The starting design was an antibody Fv set against a largely helical face of a carrier domain-containing protein from Nostocales.

Target: MSKIAFFTTYIQDEISKAIGINASELDVEMSLNYLGLDSLIAVKLRNKFRKDLELDIPAVKFLEDTNVANLAILVNDLSENADSKIKNDDEWLEGEL

Starting design: VH: QVQLQESGPGLVKPSETLSLTCTVSGFSISGEFWHWVRQAPGKGLEWLGVIETSGIIYYNTPFTSRLTISVDTSKNQFSLKLSSVTAADTAVYYCARGPLIRPEHWGQGTLVTVSS VL: EIVLTQSPDFQSVTPKEKVTITCRASQSVSSNLHWYQQKPDQSPKLLIKHASTLESGIPSRFSGSGSGTDFTLTINSLEAEDAATYYCQQGYSMPLTFGQGTKLEIK

Folding the sequences together gives this model.
């Protein structure tokens, strides 16, 4: 599985879970603007990426005019350049929107 | 403190299904990733797959046709089934908790021998 | 699939020596490389995450370095209880893969 294919599936699953739909209902090329993501969901998604992947993605990236496929490309780029030294005891600032 | 305990039959006949359960105590399995890793006697570690309780699953490629990982949140357990086993599947099987990218806290492991 | 190749496969070591174990990835894994210790008849134990971050409770004689394809685990003053097999593991790309292991024994 390519890294972009992996991130596409992961992002599709996580967004679907966050908004309460099946992953099969979320077309990866569909604009996320149709789904009504709000800042609370965006922060939850950012926190999930930090926990699961130990990647630091600005929450605002989920609120821009984008789709799952483009987010996967962004996340892949971040993973290639990540300095992922994340402390277990320290949280990132909440609400970095 | 995380406590993970593998359980299941120690001996499985060739062509049958190997079935293991990991029982988690000390906290809920929800929202975490749960890995299976195996180690043939005298050999290295082989990652088998991972599950999250929401149903997200990734399998290692050689195992996609034979391996099923599942979760039972009501019992705080997750399970592994490996079908059509051969002697090559003889190993210590570990369950582990961690982020998707890394197993962190491991069970003690259970030896499964595939023999007639 | 990303292959991790460790060196050496086996090393007989004297207590108090500095020990270096290497892990080479078949392609860049950035810093997404982790180290485990497995003592005889025990489960693996996480030592170092993200190339250089020491896990809580691990003695400071252990350190890690590297990025991209070349990584090093160092034990600065070997103790007898460090006799074990050491594995690197990448989390950069699925499937997760381990190196073949490096076994350290005490002379």
């Amino acid at each position: 599985m390519s890294k972009i294919a992996f991130f596409t599936t992961y992002i599709q699953d996580e967004i679907s879970k966050a908004i309460g739909i099946n992953a099969s209902e979320l077309d990866v090329e569909m604009s996320l603007n149709y789904l009504g993501l709000d800042s609370l969901i965006a922060v939850k998604l950012r926190n999930k990426f930090r926990k699961d992947l130990e990647l630091d993605i600005p929450a605002v990236k989920f609120l821009e005019d984008t789709n799952v496929a483009n987010l996967a490309i962004l996340v892949n780029d971040l993973s290639e350049n990540a300095d992922s030294k994340i402390k277990n005891d320290d949280e990132w600032l909440e609400g970095e929107l | 403190q995380v406590q993970l305990q593998e359980s299941g039959p120690g001996l499985v006949k060739p062509s049958e299904t190997l079935s293991l359960t990991c029982t988690v105590s000390g906290f809920s399995i929800s929202g975490e990733f749960w890995h299976w890793v195996r180690q043939a006697p005298g050999k290295g570690l082989e990652w088998l797959g991972v599950i999250e309780t929401s149903g997200i699953i990734y399998y290692n490629t050689p195992f996609t046709s034979r391996l099923t990982i599942s979760v039972d949140t009501s019992k705080n357990q997750f399970s592994l089934k490996l079908s059509s086993v051969t002697a090559a599947d003889t190993a210590v099987y570990y369950c582990a908790r961690g982020p998707l990218i890394r197993p962190e806290h491991w069970g003690q492991g259970t030896l499964v021998t595939v023999s007639s | 699939e990303i292959v991790l190749t460790q060196s050496p496969d086996f090393q007989s070591v004297t207590p108090k020596e500095k020990v270096t174990i290497t892990c080479r990835a078949s392609q860049s894994v950035s810093s997404n490389l982790h180290w485990y210790q497995q003592k005889p008849d025990q489960s693996p134990k996480l030592l170092i995450k993200h190339a250089s971050t020491l896990e809580s409770g691990i003695p400071s004689r252990f350190s890690g370095s590297g990025s991209g394809t070349d990584f090093t685990l160092t034990i600065n003053s070997l103790e007898a209880e460090d006799a074990a097999t050491y594995y690197c593991q990448q989390g950069y790309s699925m499937p997760l893969t381990f190196g073949q292991g490096t076994k350290l024994e005490i002379k």

Residues are numbered sequentially along each chain. In CDR-H3, VH P99, L100, I101 and R102 lay along target D52, L53 and E54. CDR-H2 faced a patch of mixed charge, and VL reached target K3, F6 and E80. All structures and binding effects described here were predicted by computation, not measured in a laboratory.

The first variant combined VH Y58I, where tyrosine rested on target F6, with VL H50L, where histidine hydrogen-bonded to target E54 and touched S84. Predicted affinity was much lower, and no reliable pose emerged. Leucine cannot make that hydrogen bond, which may have contributed.

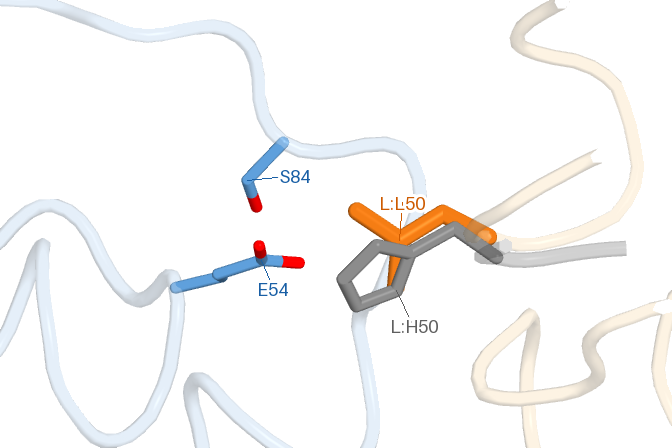
VL H50L, with the old side chain in gray, the new one in orange, and target E54 and S84 in blue. Throughout, dashed lines are the polar contacts of just the one model drawn; the text goes by what most predictions agree on, which may be fewer bonds.

VH F33Y and P99R changed two residues that lay against target D52. The pair was predicted to impair binding severely, and the complex could not be modelled with confidence. The larger side chains may have crowded the site.

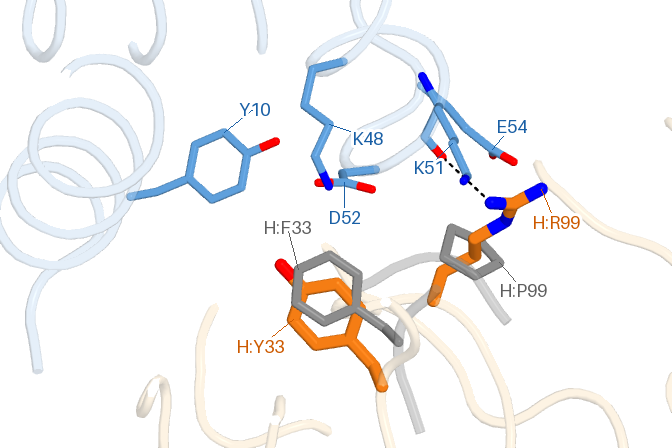
VH F33Y and P99R near target K51, D52 and E54.

VH Y58F removed a hydroxyl from the ring on target F6, while VL N32W replaced an asparagine with no stable contact. Predicted affinity was higher, and this variant became the parent sequence, the base for further mutations. The phenylalanine touched target M1 and F6. The tryptophan spread across target E54, L55, S79 and K85 and hydrogen-bonded to the S79 backbone. This broad contact plausibly helped, although neither mutation was tested alone.

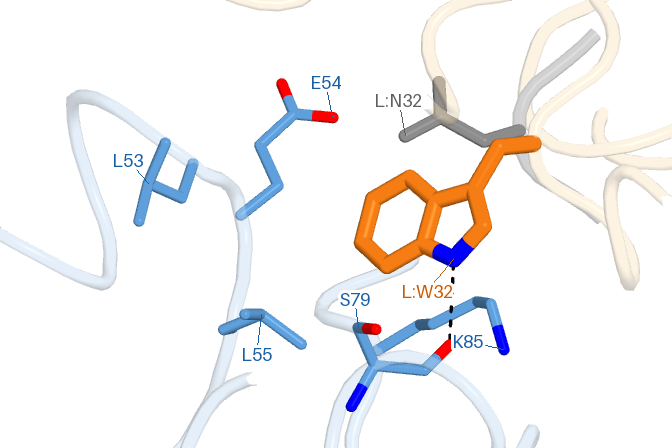
VL N32W with target E54, L55, S79 and K85.

VH G31I altered a glycine whose backbone bonded to target K51, and VH R102K an arginine paired with target E54. Together they were predicted to diminish binding. Both interactions survived, but neighboring VH E32 lost its salt bridge to target K51, a possible cause.

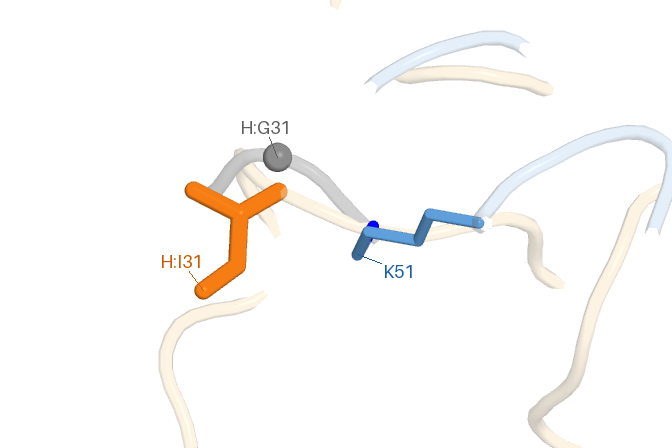
VH G31I beside target K51.

VL W32S and Y92G removed two rings, one around target S79 and the other on target K3 and E80. Predicted affinity was far lower, with no dependable pose. Such small residues presumably could not replace the lost packing.

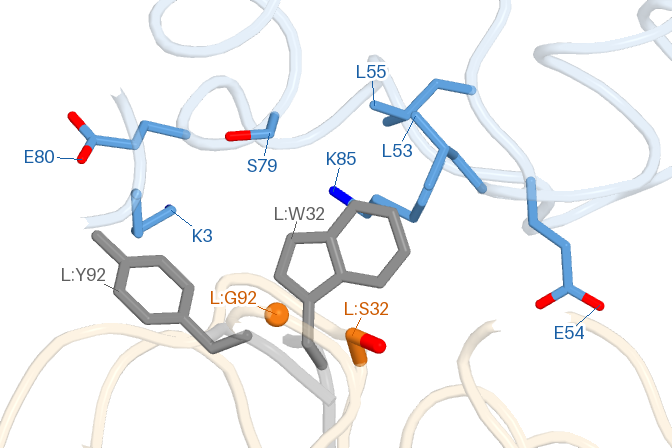
VL W32S and Y92G with target K3, L55, S79, E80 and K85.

VH S54E replaced a serine hydrogen-bonded to target K17, and VL E55L a glutamate without a lasting contact. The variant was predicted to improve binding and became the parent sequence. The new glutamate only grazed target K17, and the leucine found no partner. Longer-range attraction to the lysine is possible, but the contacts do not explain the gain.

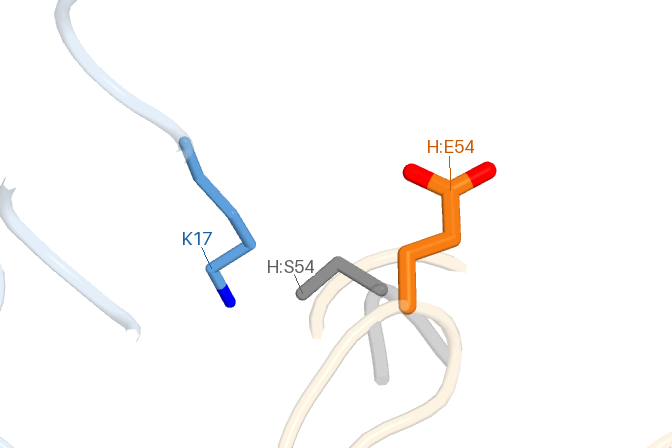
VH S54E beside target K17.

Next came VH L100F, at a leucine nestled among target F6, Y10 and L53, and VL M94L, at a methionine on target F6. They were predicted to diminish binding sharply. Both new residues reached F6, but the phenylalanine lost target Y10, and its neighbors VH P99 and I101 also lost contacts. The rigid ring probably fitted this hydrophobic patch less well.

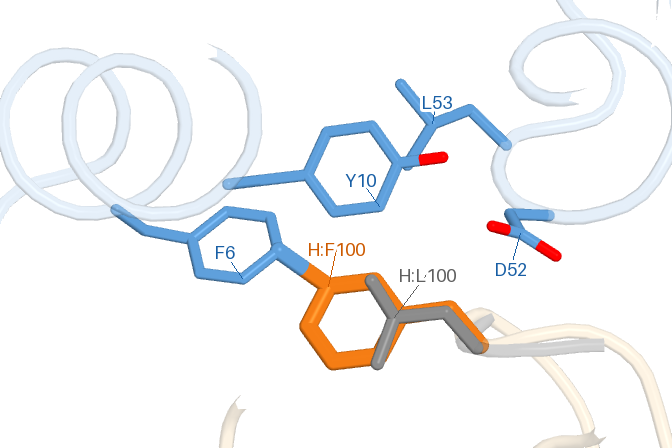
VH L100F among target F6, Y10, D52 and L53.

VH F33S removed a ring from target D52, and VH E104D shortened an acid near target E54. Predicted affinity was higher, so both entered the parent sequence. The serine scarcely reached target D52, and the aspartate remained near target E54. VH L100 exchanged packing on target F6 for D52, suggesting that the freed space let CDR-H3 settle differently.

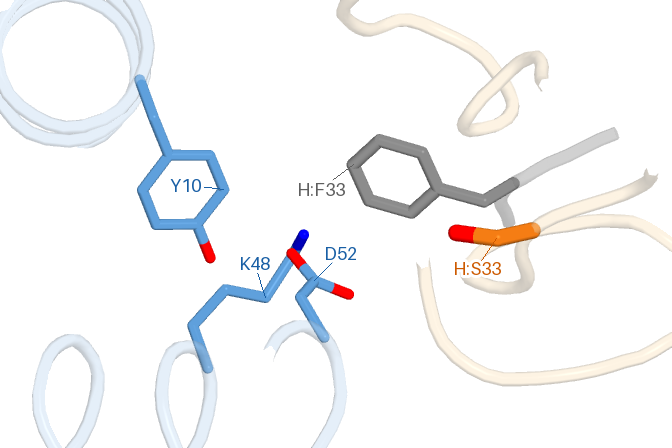
VH F33S with target Y10, K48 and D52.

VH P99Q changed the proline lying on target D52 and E54, while VL T53G changed a threonine that brushed target N88. A much lower predicted affinity followed. Glutamine kept only the E54 contact, and glycine made no steady one. Proline's ring may have been holding CDR-H3 in shape.

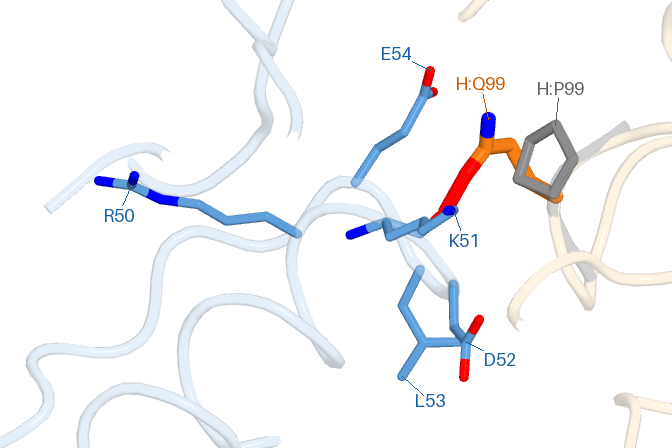
VH P99Q along target K51, D52, L53 and E54.

VH E52Y replaced a glutamate that bridged target K17 and K48 but sat near three target acids. It came with VL Y92G, at the tyrosine on target K3 and E80. The combination was predicted to impair binding greatly. The new tyrosine hydrogen-bonded to target K48, while the glycine hardly met K3. Lost salt bridges, lost packing or both could be responsible.

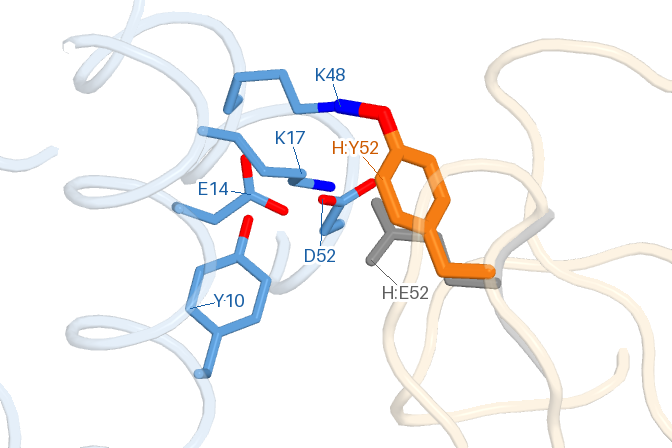
VH E52Y among target E14, K17, K48 and D52.

VH F58R and D104P replaced the ring on target F6 and the acid near target E54. Predicted affinity was far lower. Arginine merely skimmed target F6 and T9, as proline did target E94. Weaker packing or a distorted CDR-H3 may have outweighed any relief from charge repulsion.

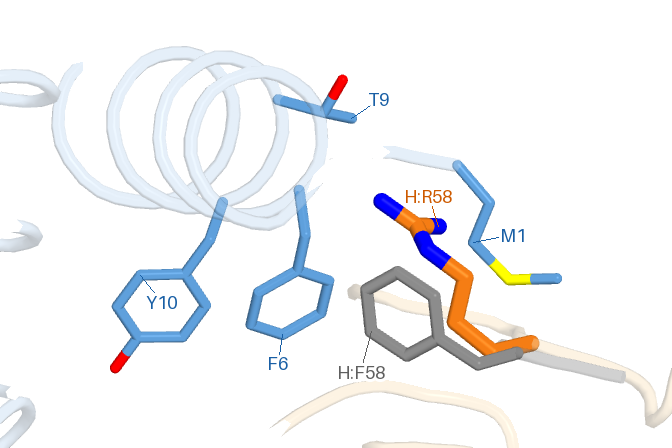
VH F58R near target M1, F6, T9 and Y10.

VH I101H and R102Y altered the isoleucine on target L53 and E54 and the arginine paired with E54. The variant was predicted to diminish binding markedly. Histidine hydrogen-bonded to the target L53 backbone and tyrosine to E54, but these bonds apparently could not make up for the arginine's charge and the packing lost at VH P99 and L100.

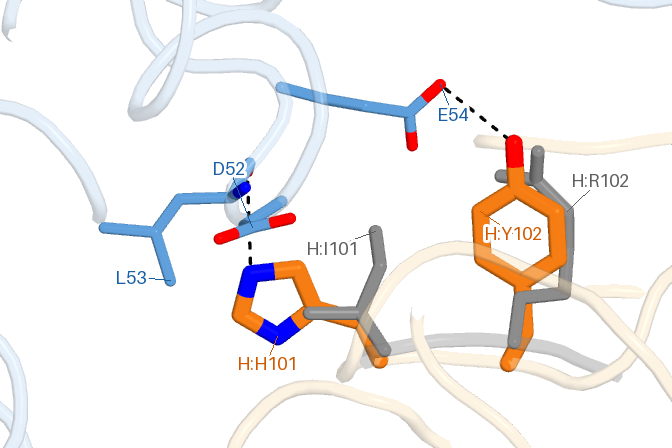
VH I101H and R102Y with target D52, L53 and E54.

VH F27N changed a residue with no stable target contact, and VH G55I a glycine just within reach of target D13 and K17. Predicted affinity was lower. Isoleucine packed against both, so the cost may have lain within the antibody, where phenylalanine and glycine can support loop shape.

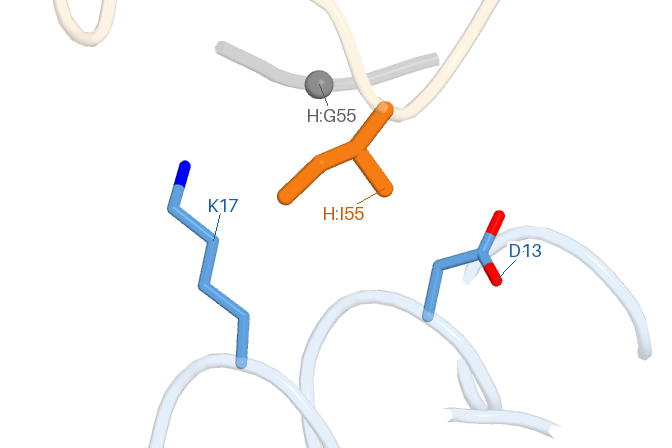
VH G55I beside target D13 and K17.

VH P99A, at the proline on target D52 and E54, was paired with VL K49L, at a framework lysine that grazed target N88. This was predicted to impair binding strongly. The leucine had no steady contact, and alanine, like glutamine earlier, lost target D52. VH L100 and I101 lost packing too, again suggesting that proline organized the loop.

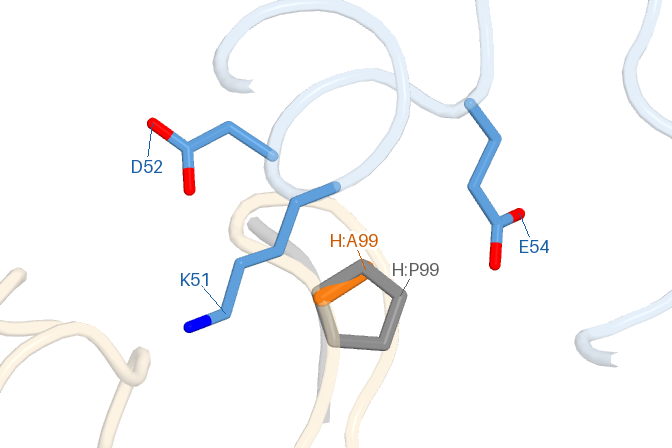
VH P99A with target K51, D52 and E54.

VH E52K reversed the charge that paired with target K17 and K48 but lay near target D13, E14 and D52. Alongside it, VL S93E changed a serine on target K3. The mutations were predicted to boost binding and joined the parent sequence. The lysine formed salt bridges with target E14 and D52 and packed on D52, despite the nearby target lysines. This mixed patch may suit a positive residue better, though the new VL glutamate, resting on target K3, could also have helped.

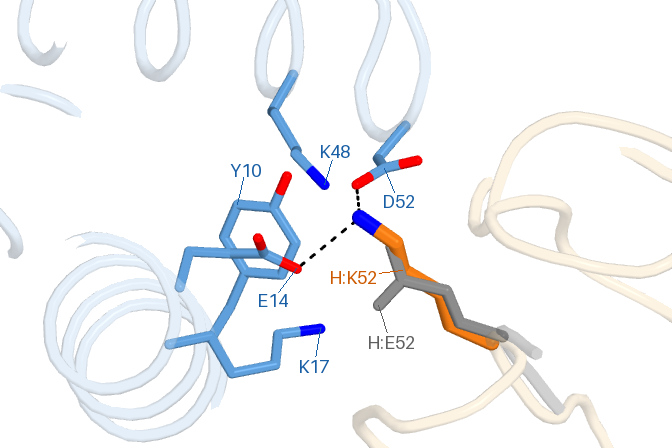
VH E52K among target E14, K17, K48 and D52.

VL W32F shrank the ring spanning target E54, L55, S79 and K85, and VL H50Y replaced the histidine bonded to target E54. Predicted affinity was much lower. Tyrosine preserved that bond, but phenylalanine held only K85. It lacks both the breadth and the NH donor of an indole, which probably mattered.

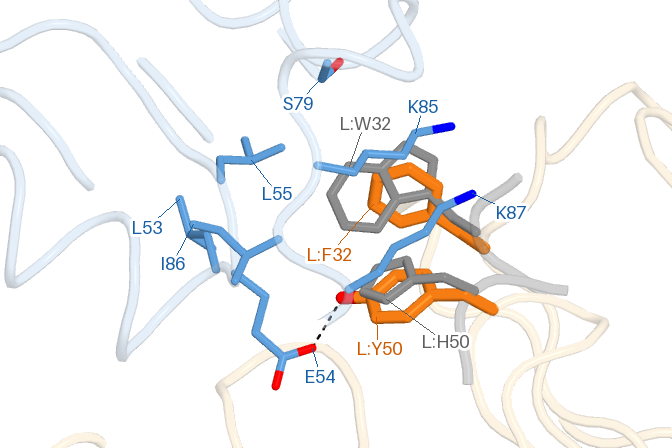
VL W32F and H50Y with target E54, L55, S79 and K85.

VH F58E replaced the ring on target M1 and F6, and VL Y92L the ring on target K3 and E80. Predicted affinity was essentially unchanged, and the parent sequence was retained. Glutamate still packed on F6. Leucine lost a hydrogen bond to E80 but touched target K3, S79 and E80. Neither position seemed to require an aromatic ring, provided that packing persisted.

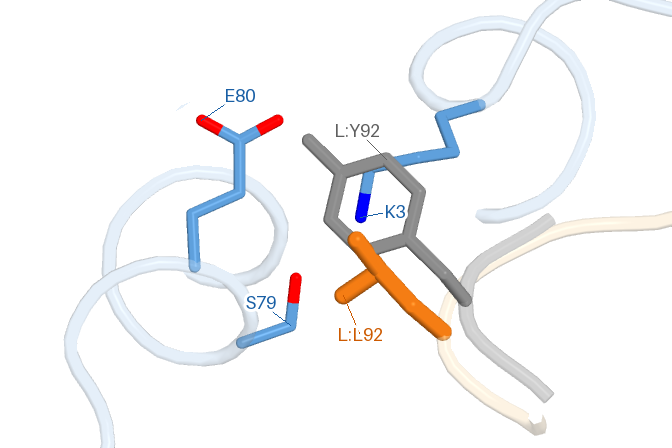
VL Y92L with target K3, S79 and E80.

VH K52E restored the acid where lysine bridged target E14 and D52, while VL W32Y changed the tryptophan bonded to target S79. The pair was predicted to diminish binding greatly. The glutamate paired with target K48 but again faced three acids. Tyrosine bonded to the backbone of target L53 and E54 without reproducing the indole's packing. Either change could account for the decline.

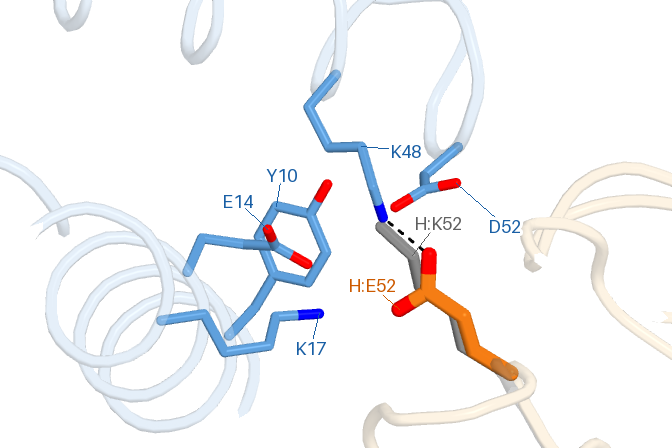
VH K52E among target E14, K17, K48 and D52.

The best design overall carried VH F33S, E52K, S54E, Y58F and E104D with VL N32W, E55L and S93E. Its predicted affinity was far higher than that of the starting design, and its interface was modelled with confidence.

Final design: VH: QVQLQESGPGLVKPSETLSLTCTVSGFSISGESWHWVRQAPGKGLEWLGVIKTEGIIFYNTPFTSRLTISVDTSKNQFSLKLSSVTAADTAVYYCARGPLIRPDHWGQGTLVTVSS VL: EIVLTQSPDFQSVTPKEKVTITCRASQSVSSWLHWYQQKPDQSPKLLIKHASTLLSGIPSRFSGSGSGTDFTLTINSLEAEDAATYYCQQGYEMPLTFGQGTKLEIK

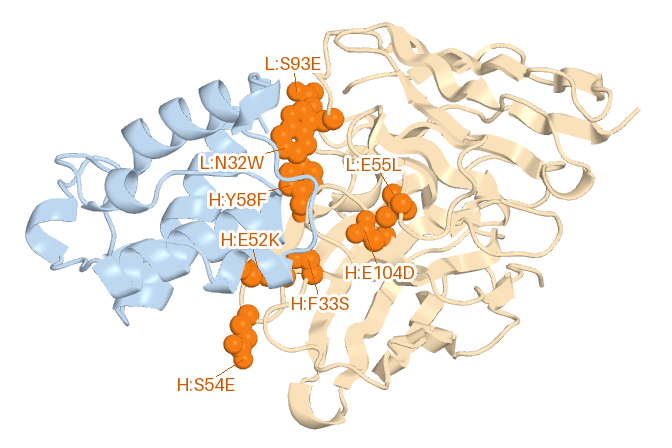
The whole final complex, with the target in pale blue, the binder in pale orange and the side chains that differ from the start as orange spheres.

Against this target, the predictions favor a CDR-H3 that follows target D52 to E54, with proline at VH 99, aliphatic side chains at VH 100 and 101, and arginine at VH 102. Around it, they favor tryptophan at VL 32, lysine at VH 52 facing target E14 and D52, an acid at VH 32 for target K51, and a hydrogen-bonding partner for target E54 at VL 50. VH 58 and VL 92 appear to need side chains that maintain packing, while VH 33 can be small. The predictions argue against smaller residues at VL 32, glycine at VL 92, replacing VH P99, and aromatic rings at VH 100 to 102. Because mutations came in pairs, each single-position preference remains an inference.